The target was the RNase III domain of ribonuclease 3 from Ehrlichia chaffeensis.

Target sequence: IESISKIIKYNFKNPQLLNEALTHPSLVSKDTLKFNYERLEFLGDAVLNIVISEMLFNIFPKDTEGNLAKKKTALVCGNKLVEVAQSINLGQFIMMSDGERACGGINNFRNLENALEALIGAIYLDGG

Starting nanobody, numbered sequentially rather than by an antibody scheme: QVQLQESGGGLVQPGGSLRLSCAASGSSISTYTMGWYRQAPGKQRELVAAISTNGYTNYADSVKGRFTISRDNAKNTVYLQMNSLKPEDTAVYYCTALYWDDEGPYWGQGTQVTVSS

Backbone model:
């Protein structure tokens, strides 16, 4: 937990948010007292889009809405999110079932994208 | 370590209501996911409801719409409001706490709920 806080350069006030963001759905059953990252992923997608939109609006003040939208899509696409997740080795921090891990879950592109978005959502809720 | 004490169990008729309370001591519950499990005779223990540190809730399908979990961090207490009770809700109900780093879960001693005419 401390290792990833240093990598992302953010210290959680509510560390459960970080724990949830790193919890793959495979680890959560109906009988566990745990929450997975899916709700945080939903929030993180929205946060990422608004942050990127504001950045593009300020950097390209002469662009039409259409051109800003194209740039935004290119920046927040799943491939770019996977690249970022890989650059910080996010997969090793994701908590998942033994079965998911055995199937290559720490390198699965969808898991990496989803966890990164969940992490963004967790940071937003914790720090604003 | 957190210690948990349940109260509010008892005998109630079908269709009735009960409110269970779980008083915590030794630690603040603000950093714990809190929940209620139940175990009927001859059955495996099952999760009934959970509430995260930030207030998100999860319920077993069998109690959805009838039971409401809540927390009052200032009173260090968790509640389970049980409405429209059915005989199949008869069980020992356990308050549980899971620390944010997955230490636990910690368990109370349980309180009996009996739904019978």
């Amino acid at each position: 937990i401390e290792s990833i806080s240093k990598i992302i350069k953010y210290n959680f006030k509510n560390p459960q948010l970080l724990n949830e963001a790193l919890t793959h759905p495979s680890l959560v059953s109906k009988d566990t007292l745990k929450f997975n990252y899916e709700r945080l992923e939903f929030l993180g997608d929205a946060v990422l889009n608004i942050v990127i939109s504001e950045m593009l609006f300020n950097i390209f003040p002469k662009d039409t809405e259409g051109n800003l939208a194209k740039k935004k899509t290119a920046l927040v696409c799943g491939n770019k999110l996977v690249e970022v997740a890989q650059s910080i080795n996010l997969g090793q921090f994701i908590m998942m079932s033994d079965g998911e891990r055995a199937c290559g879950g720490i390198n699965n592109f969808r898991n990496l994208e989803n966890a990164l978005e969940a992490l963004i959502g967790a940071i937003y809720l914790d720090g604003g | 370590q957190v210690q948990l004490q349940e109260s509010g169990g008892g005998l109630v008729q079908p269709g009735g209501s009960l409110r269970l309370s779980c008083a915590a001591s030794g630690s603040s519950i603000s950093t714990y996911t809190m929940g209620w499990y139940r175990q009927a005779p001859g059955k495996q223990r099952e999760l009934v409801a959970a509430i995260s540190t930030n207030g998100y809730t999860n319920y077993a399908d069998s109690v959805k719409g009838r039971f409401t979990i809540s927390r009052d961090n200032a009173k260090n207490t968790v509640y389970l409001q049980m409405n429209s009770l059915k005989p199949e809700d008869t069980a020992v109900y356990y308050c549980t706490a899971l620390y944010w780093d997955d230490e636990g879960p910690y368990w109370g001693q349980g309180t009996q709920v009996t739904v019978s005419s």

All structures and effects here came from a computational model and, however plausible, were not checked by experiment.

The first variant changed the binder's asparagine 58 to lysine and aspartate 101 to asparagine, and was predicted to bind more tightly. In CDR2, Asn58 had simply rested against the target's Phe35. Lys58 kept that contact and hydrogen-bonded to the target backbone at Ser29, Thr32 and Lys34, as suits a long side chain whose amine can reach loop carbonyls. Position 101 only grazed the target's Asn19 either way, so the lysine seemed the likelier contributor. This became the working design.

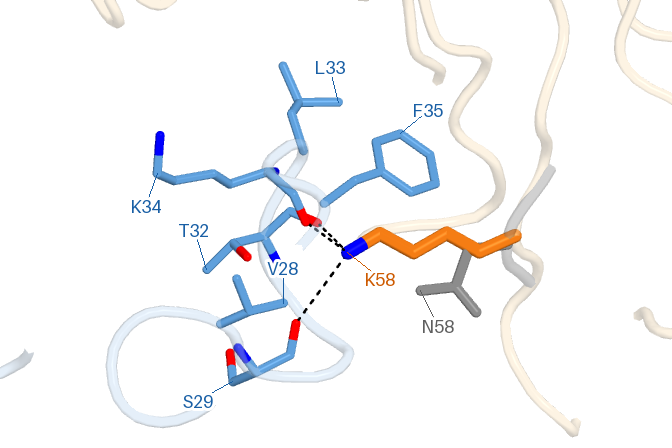
Asparagine 58 to lysine beside the target's Ser29, Thr32, Lys34 and Phe35, with the old side chain gray, the new one orange and target residues blue. Each close-up shows one of several predicted models, with close polar atoms joined by dashes; some don't hold up in repeat predictions, and the text doesn't count them.

Changing isoleucine 51 to valine and threonine 96 to tyrosine gave much lower predicted affinity. The model found no reliable binding arrangement. The original residues had only brushed the target's Phe35 and Leu33, respectively, so their contacts did not explain the loss.

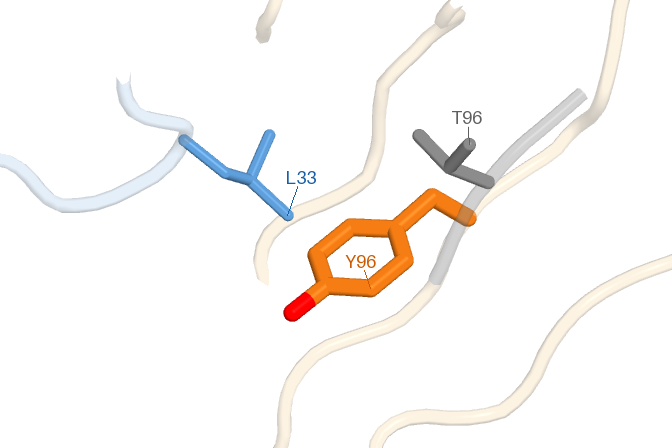
Threonine 96 to tyrosine near the target's Leu33.

The next variant combined tyrosine 56 to alanine, tyrosine 99 to phenylalanine and tryptophan 100 to glycine, and was expected to be a stronger binder. Ala56 still touched the target's Phe35 and Arg39. In CDR3, Trp100 had covered the target's Pro15 and Gln16; now Phe99 lay against Pro15 while the Gly100 backbone hydrogen-bonded to Gln16. Removing the bulky ring may have let the loop settle differently. The binder's Asn54 also gained a hydrogen bond to the target's Glu20, though its Tyr37 and Thr53 each lost one. All three replacements were kept.

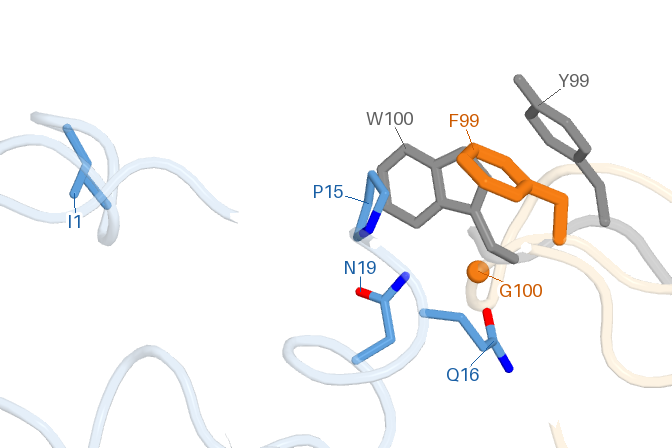
Tryptophan 100 to glycine and tyrosine 99 to phenylalanine by the target's Pro15, Gln16 and Asn19.

With leucine 98 to histidine and glutamate 103 to aspartate, predicted affinity fell sharply. No dependable complex emerged. Leu98 had made a hydrophobic contact with the target's Leu33, which a more polar ring might have disturbed in this setting, while Glu103 had no persistent partner.

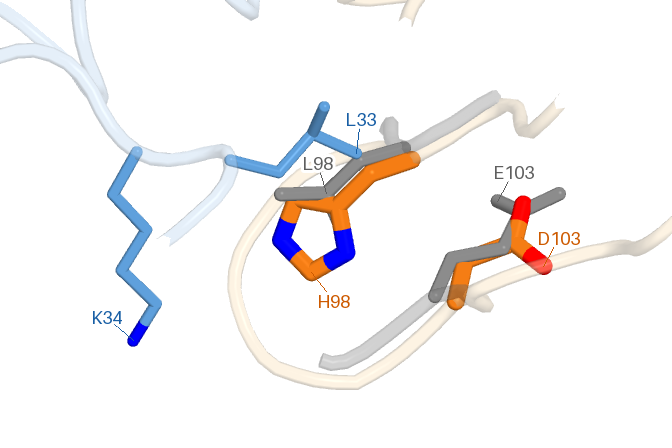
Leucine 98 to histidine and glutamate 103 to aspartate, with the target's Leu33 and Lys34.

A variant carrying threonine 31 to tyrosine and lysine 58 to methionine was predicted to bind far more weakly. It could not be placed with confidence. Methionine has roughly lysine's reach but no amine for bonding to the target backbone. Tyrosine also added bulk where Thr31 had met the target's Asn14, so either replacement could have been responsible.

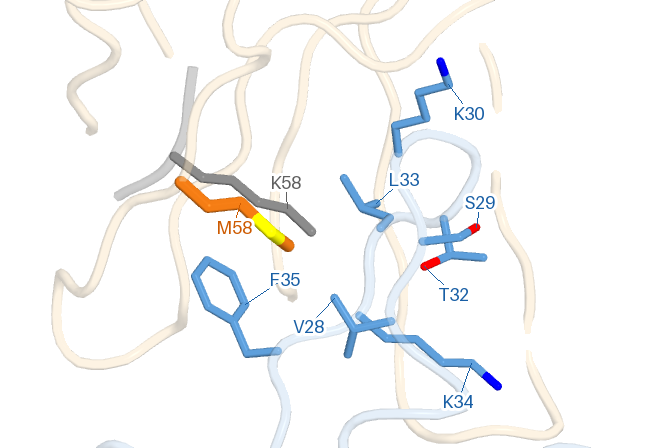
Lysine 58 to methionine beside the target loop from Val28 to Phe35.

Methionine 34 to lysine, together with alanine 50 to tryptophan, was expected to make a much weaker binder. Its placement was uncertain. Ala50 had sat against the target's Phe35, perhaps with no room for a large ring. Met34 had scarcely touched the target, but this position usually points into a nanobody's core, where a charge is costly.

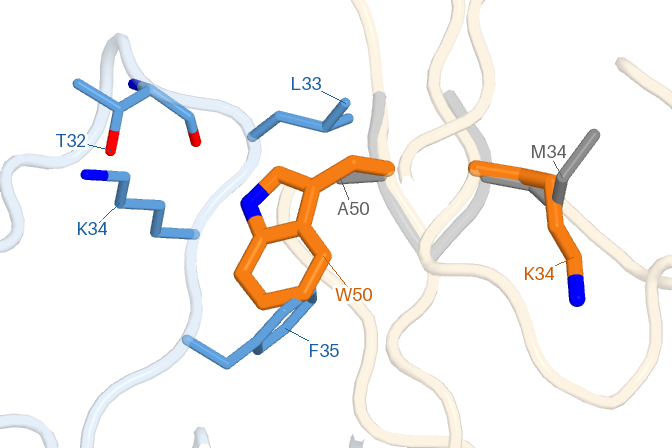
Alanine 50 to tryptophan and methionine 34 to lysine, superimposed on the working design near the target's Leu33 and Phe35.

Predicted affinity was far lower after changing lysine 58 to serine and glycine 100 to histidine. The model settled on no convincing complex. Serine was probably too short to reproduce the lysine's hydrogen bonds, and histidine may have disturbed the backbone bond from position 100 to the target's Gln16.

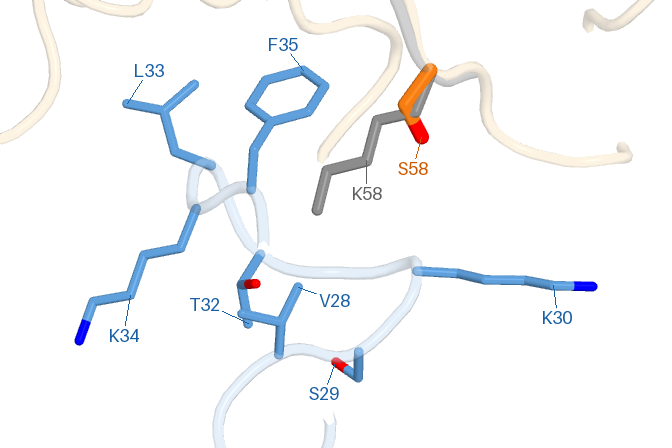
Lysine 58 to serine, superimposed on the working design beside the target's Ser29, Thr32 and Lys34.

The pairing of threonine 33 to serine and glycine 100 to glutamate was predicted to bind more weakly. Thr33, in CDR1, had hydrogen-bonded to the target's Gln16 and touched Leu33 and Phe35, whereas the smaller serine retained only Leu33. Glu100 lay against the target's Gln16 and Asn19 without glycine's backbone bond, and the binder's Phe99 came away from Pro15.

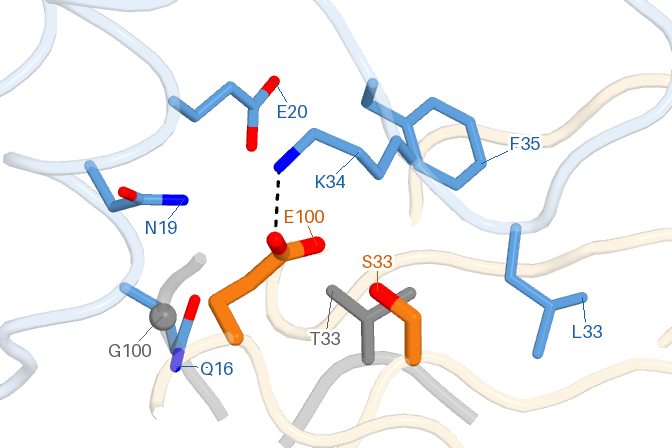
Threonine 33 to serine and glycine 100 to glutamate among the target's Gln16, Asn19, Leu33 and Phe35.

Changing serine 52 to phenylalanine and asparagine 101 to tyrosine lowered predicted affinity greatly. No trustworthy arrangement was found. Ser52 had nestled against the target's Phe35, and Asn101 had skimmed its Asn19, Thr23, Lys34 and Met95. An aromatic ring may have crowded either spot.

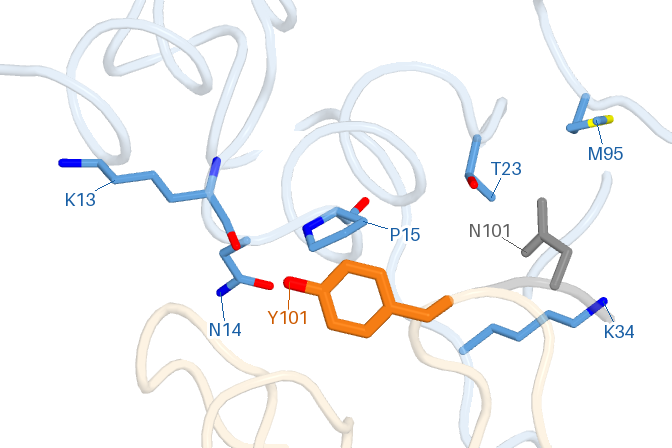
Asparagine 101 to tyrosine, superimposed on the working design near the target's Thr23, Lys34 and Met95.

The variant with threonine 31 to tyrosine, alanine 50 to phenylalanine and threonine 57 to tyrosine was expected to be a far weaker binder. It too lacked a reliable placement. Positions 50 and 57 both bordered the target's Phe35, again suggesting limited room, although Tyr31, near the target's Asn14, was also a repeat suspect.

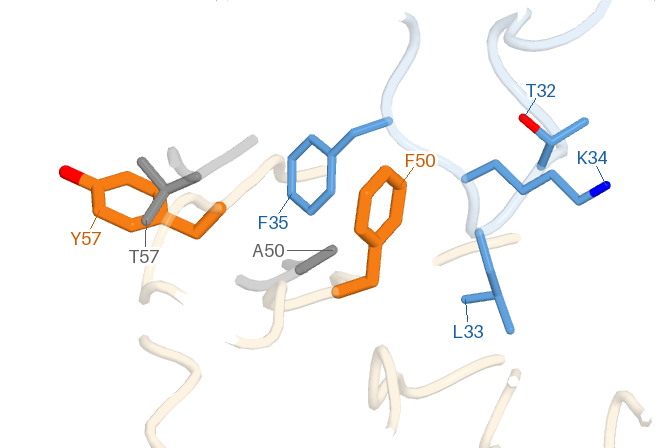
Alanine 50 to phenylalanine and threonine 57 to tyrosine near the target's Phe35.

With tyrosine 59 to aspartate and glycine 100 to aspartate, predicted affinity was higher. Position 59 had no lasting target contact in either form, and Asp100 only grazed the target's Gln16 and Asn19. The backbone bond to Gln16 passed to the binder's Phe99, while its Tyr37 and Ala50 gained contact with the target's Leu33. Any benefit therefore appeared indirect. Both aspartates entered the working design.

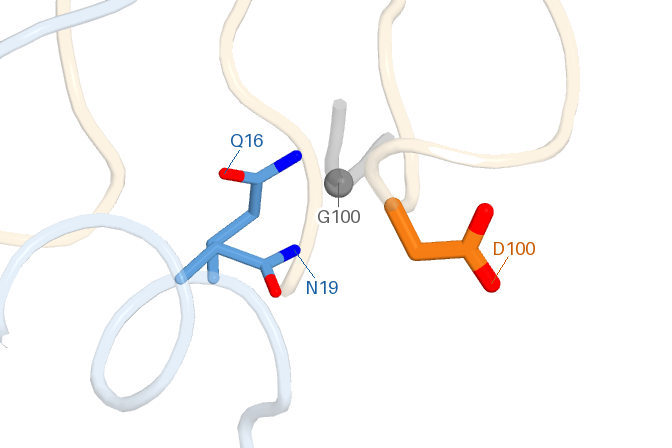
Glycine 100 to aspartate beside the target's Gln16 and Asn19.

The following variant combined threonine 31 to glycine, threonine 53 to valine, leucine 98 to valine and aspartate 100 to phenylalanine, and was predicted to bind more weakly. Gly31 largely gave up contact with the target's Asn14, and Val53, lacking a hydroxyl, lost the hydrogen bond to that residue. Val98 still touched the target's Leu33 but no longer bonded to Gln16. Phe100 spread across the target's Ile1, Pro15, Gln16 and Asn19, while Phe99 lost its hold on Pro15. The added hydrophobic contact evidently did not compensate.

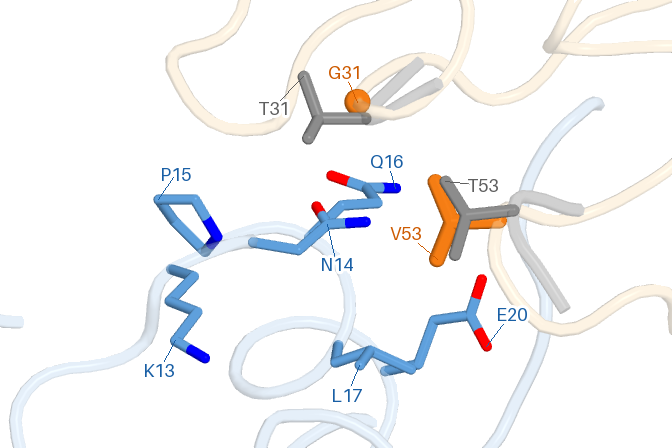
Threonine 53 to valine and threonine 31 to glycine near the target's Asn14, Gln16 and Leu17.

Methionine 34 to tyrosine, asparagine 54 to serine, lysine 58 to tryptophan and phenylalanine 99 to leucine together gave much lower predicted affinity. The complex could not be modelled confidently. The replacements put at risk the hydrogen bonds from Asn54 to the target's Glu20 and from Lys58 to the target backbone, as well as the ring contact with Pro15. No single cause could be assigned.

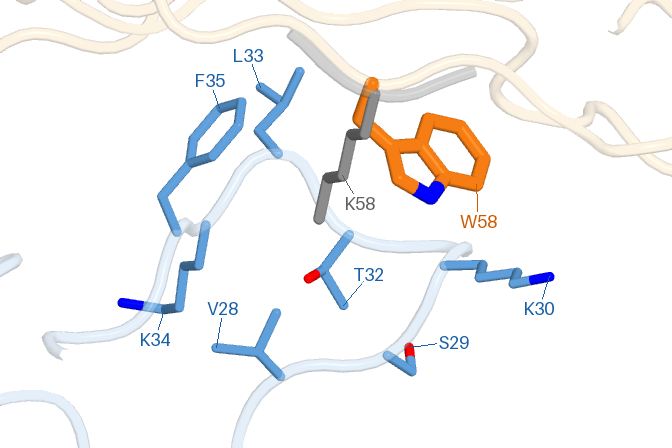
Lysine 58 to tryptophan, superimposed on the working design beside the target's Ser29, Thr32, Lys34 and Phe35.

A variant with threonine 31 to isoleucine, threonine 33 to asparagine, leucine 98 to histidine and glutamate 103 to aspartate was expected to be a stronger binder. Ile31 maintained contact with the target's Asn14. Asn33 kept the target's Phe35, added Gln16 and hydrogen-bonded to the backbone of Leu33, plausibly helped by its amide's longer reach. His98 stayed against Leu33, and Asp103 had no regular partner. In this design, Asp100 hydrogen-bonded to the target's Gln16 and formed a salt bridge with Lys34. His98 and Asp103 had earlier lowered predicted affinity, so their effect apparently depended on the surrounding residues. All four replacements were carried forward.

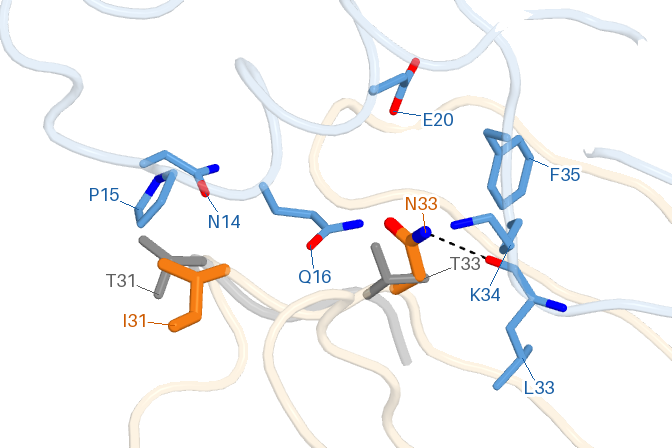
Threonine 33 to asparagine and threonine 31 to isoleucine near the target's Asn14, Gln16, Leu33 and Phe35.

Changing asparagine 54 to valine, aspartate 59 to tyrosine and aspartate 100 to glycine gave a variant predicted to bind much more weakly. Val54 still touched the target's Leu17 but could not hydrogen-bond to Glu20. Gly100 retained the backbone bond to the target's Gln16 but lost the side-chain bond and the Lys34 salt bridge. The binder's Ser30 and Ile31 also parted from the target's Asn14. Position 59 remained without a partner.

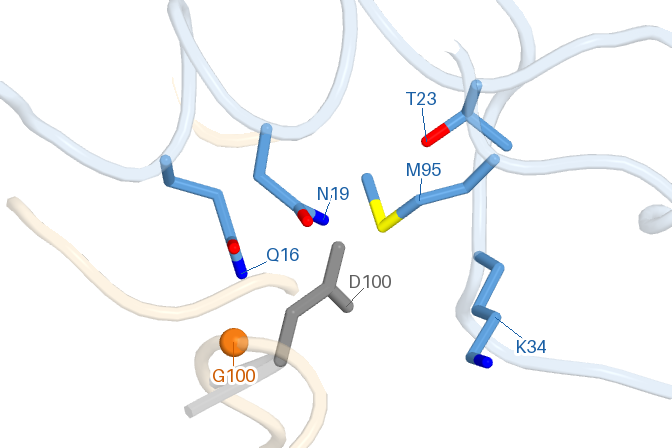
Aspartate 100 to glycine near the target's Gln16, Asn19 and Lys34.

With only asparagine 54 to valine and aspartate 100 to glycine, predicted affinity was again far below that of the working design. The same polar contacts disappeared, although Val54 now also touched the target's Leu125. Tyr59 was therefore not needed for the decline, but the two remaining replacements could not be separated.

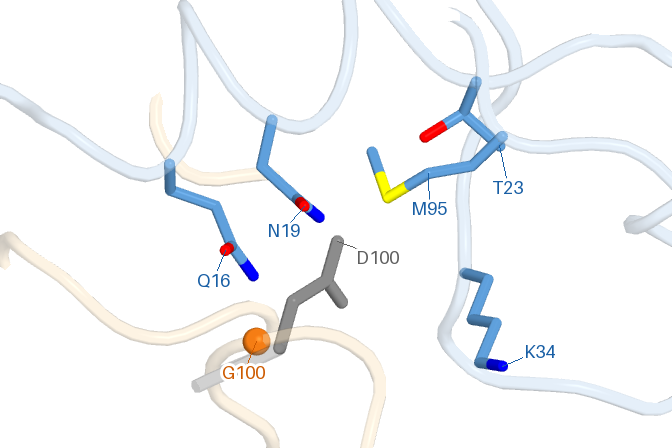
Aspartate 100 to glycine, with the target's Gln16, Asn19, Thr23, Lys34 and Met95.

The best design overall was the one that introduced Ile31, Asn33, His98 and Asp103. It was predicted to bind much more tightly than the starting nanobody, with moderate confidence in its modelled interface.

Its sequence: QVQLQESGGGLVQPGGSLRLSCAASGSSISIYNMGWYRQAPGKQRELVAAISTNGATKDADSVKGRFTISRDNAKNTVYLQMNSLKPEDTAVYYCTAHFDNDDGPYWGQGTQVTVSS

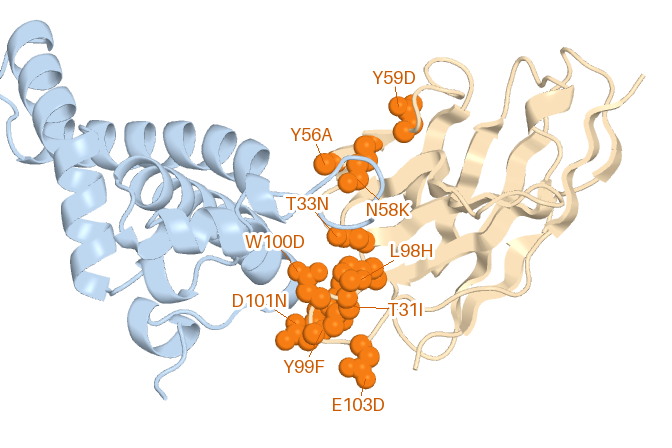
The whole final complex, with the target pale blue, the binder pale orange and side chains that differ from the start as orange spheres.

The predictions favored a binder that held two neighboring parts of the target, though replacements were always tested in groups. For the target loop from Ser29 to Phe35, they favored Lys58 and Asn33 as hydrogen-bonding partners for the backbone, small residues at 50, 52 and 56 around Phe35, and Tyr37 and His98 against Leu33. For the target stretch from Asn14 to Glu20, they favored Ile31 and the Thr53 hydroxyl at Asn14, Phe99 against Pro15, and Asn54 bonding to Glu20. The short, acidic Asp100 linked the two parts through the target's Gln16 and Lys34.

The changes to avoid, according to the predictions, were replacing Lys58, introducing aromatic rings at 31, 50 or 52, substituting the likely core residue Met34, and removing the polar side chains at 54 and 100 together.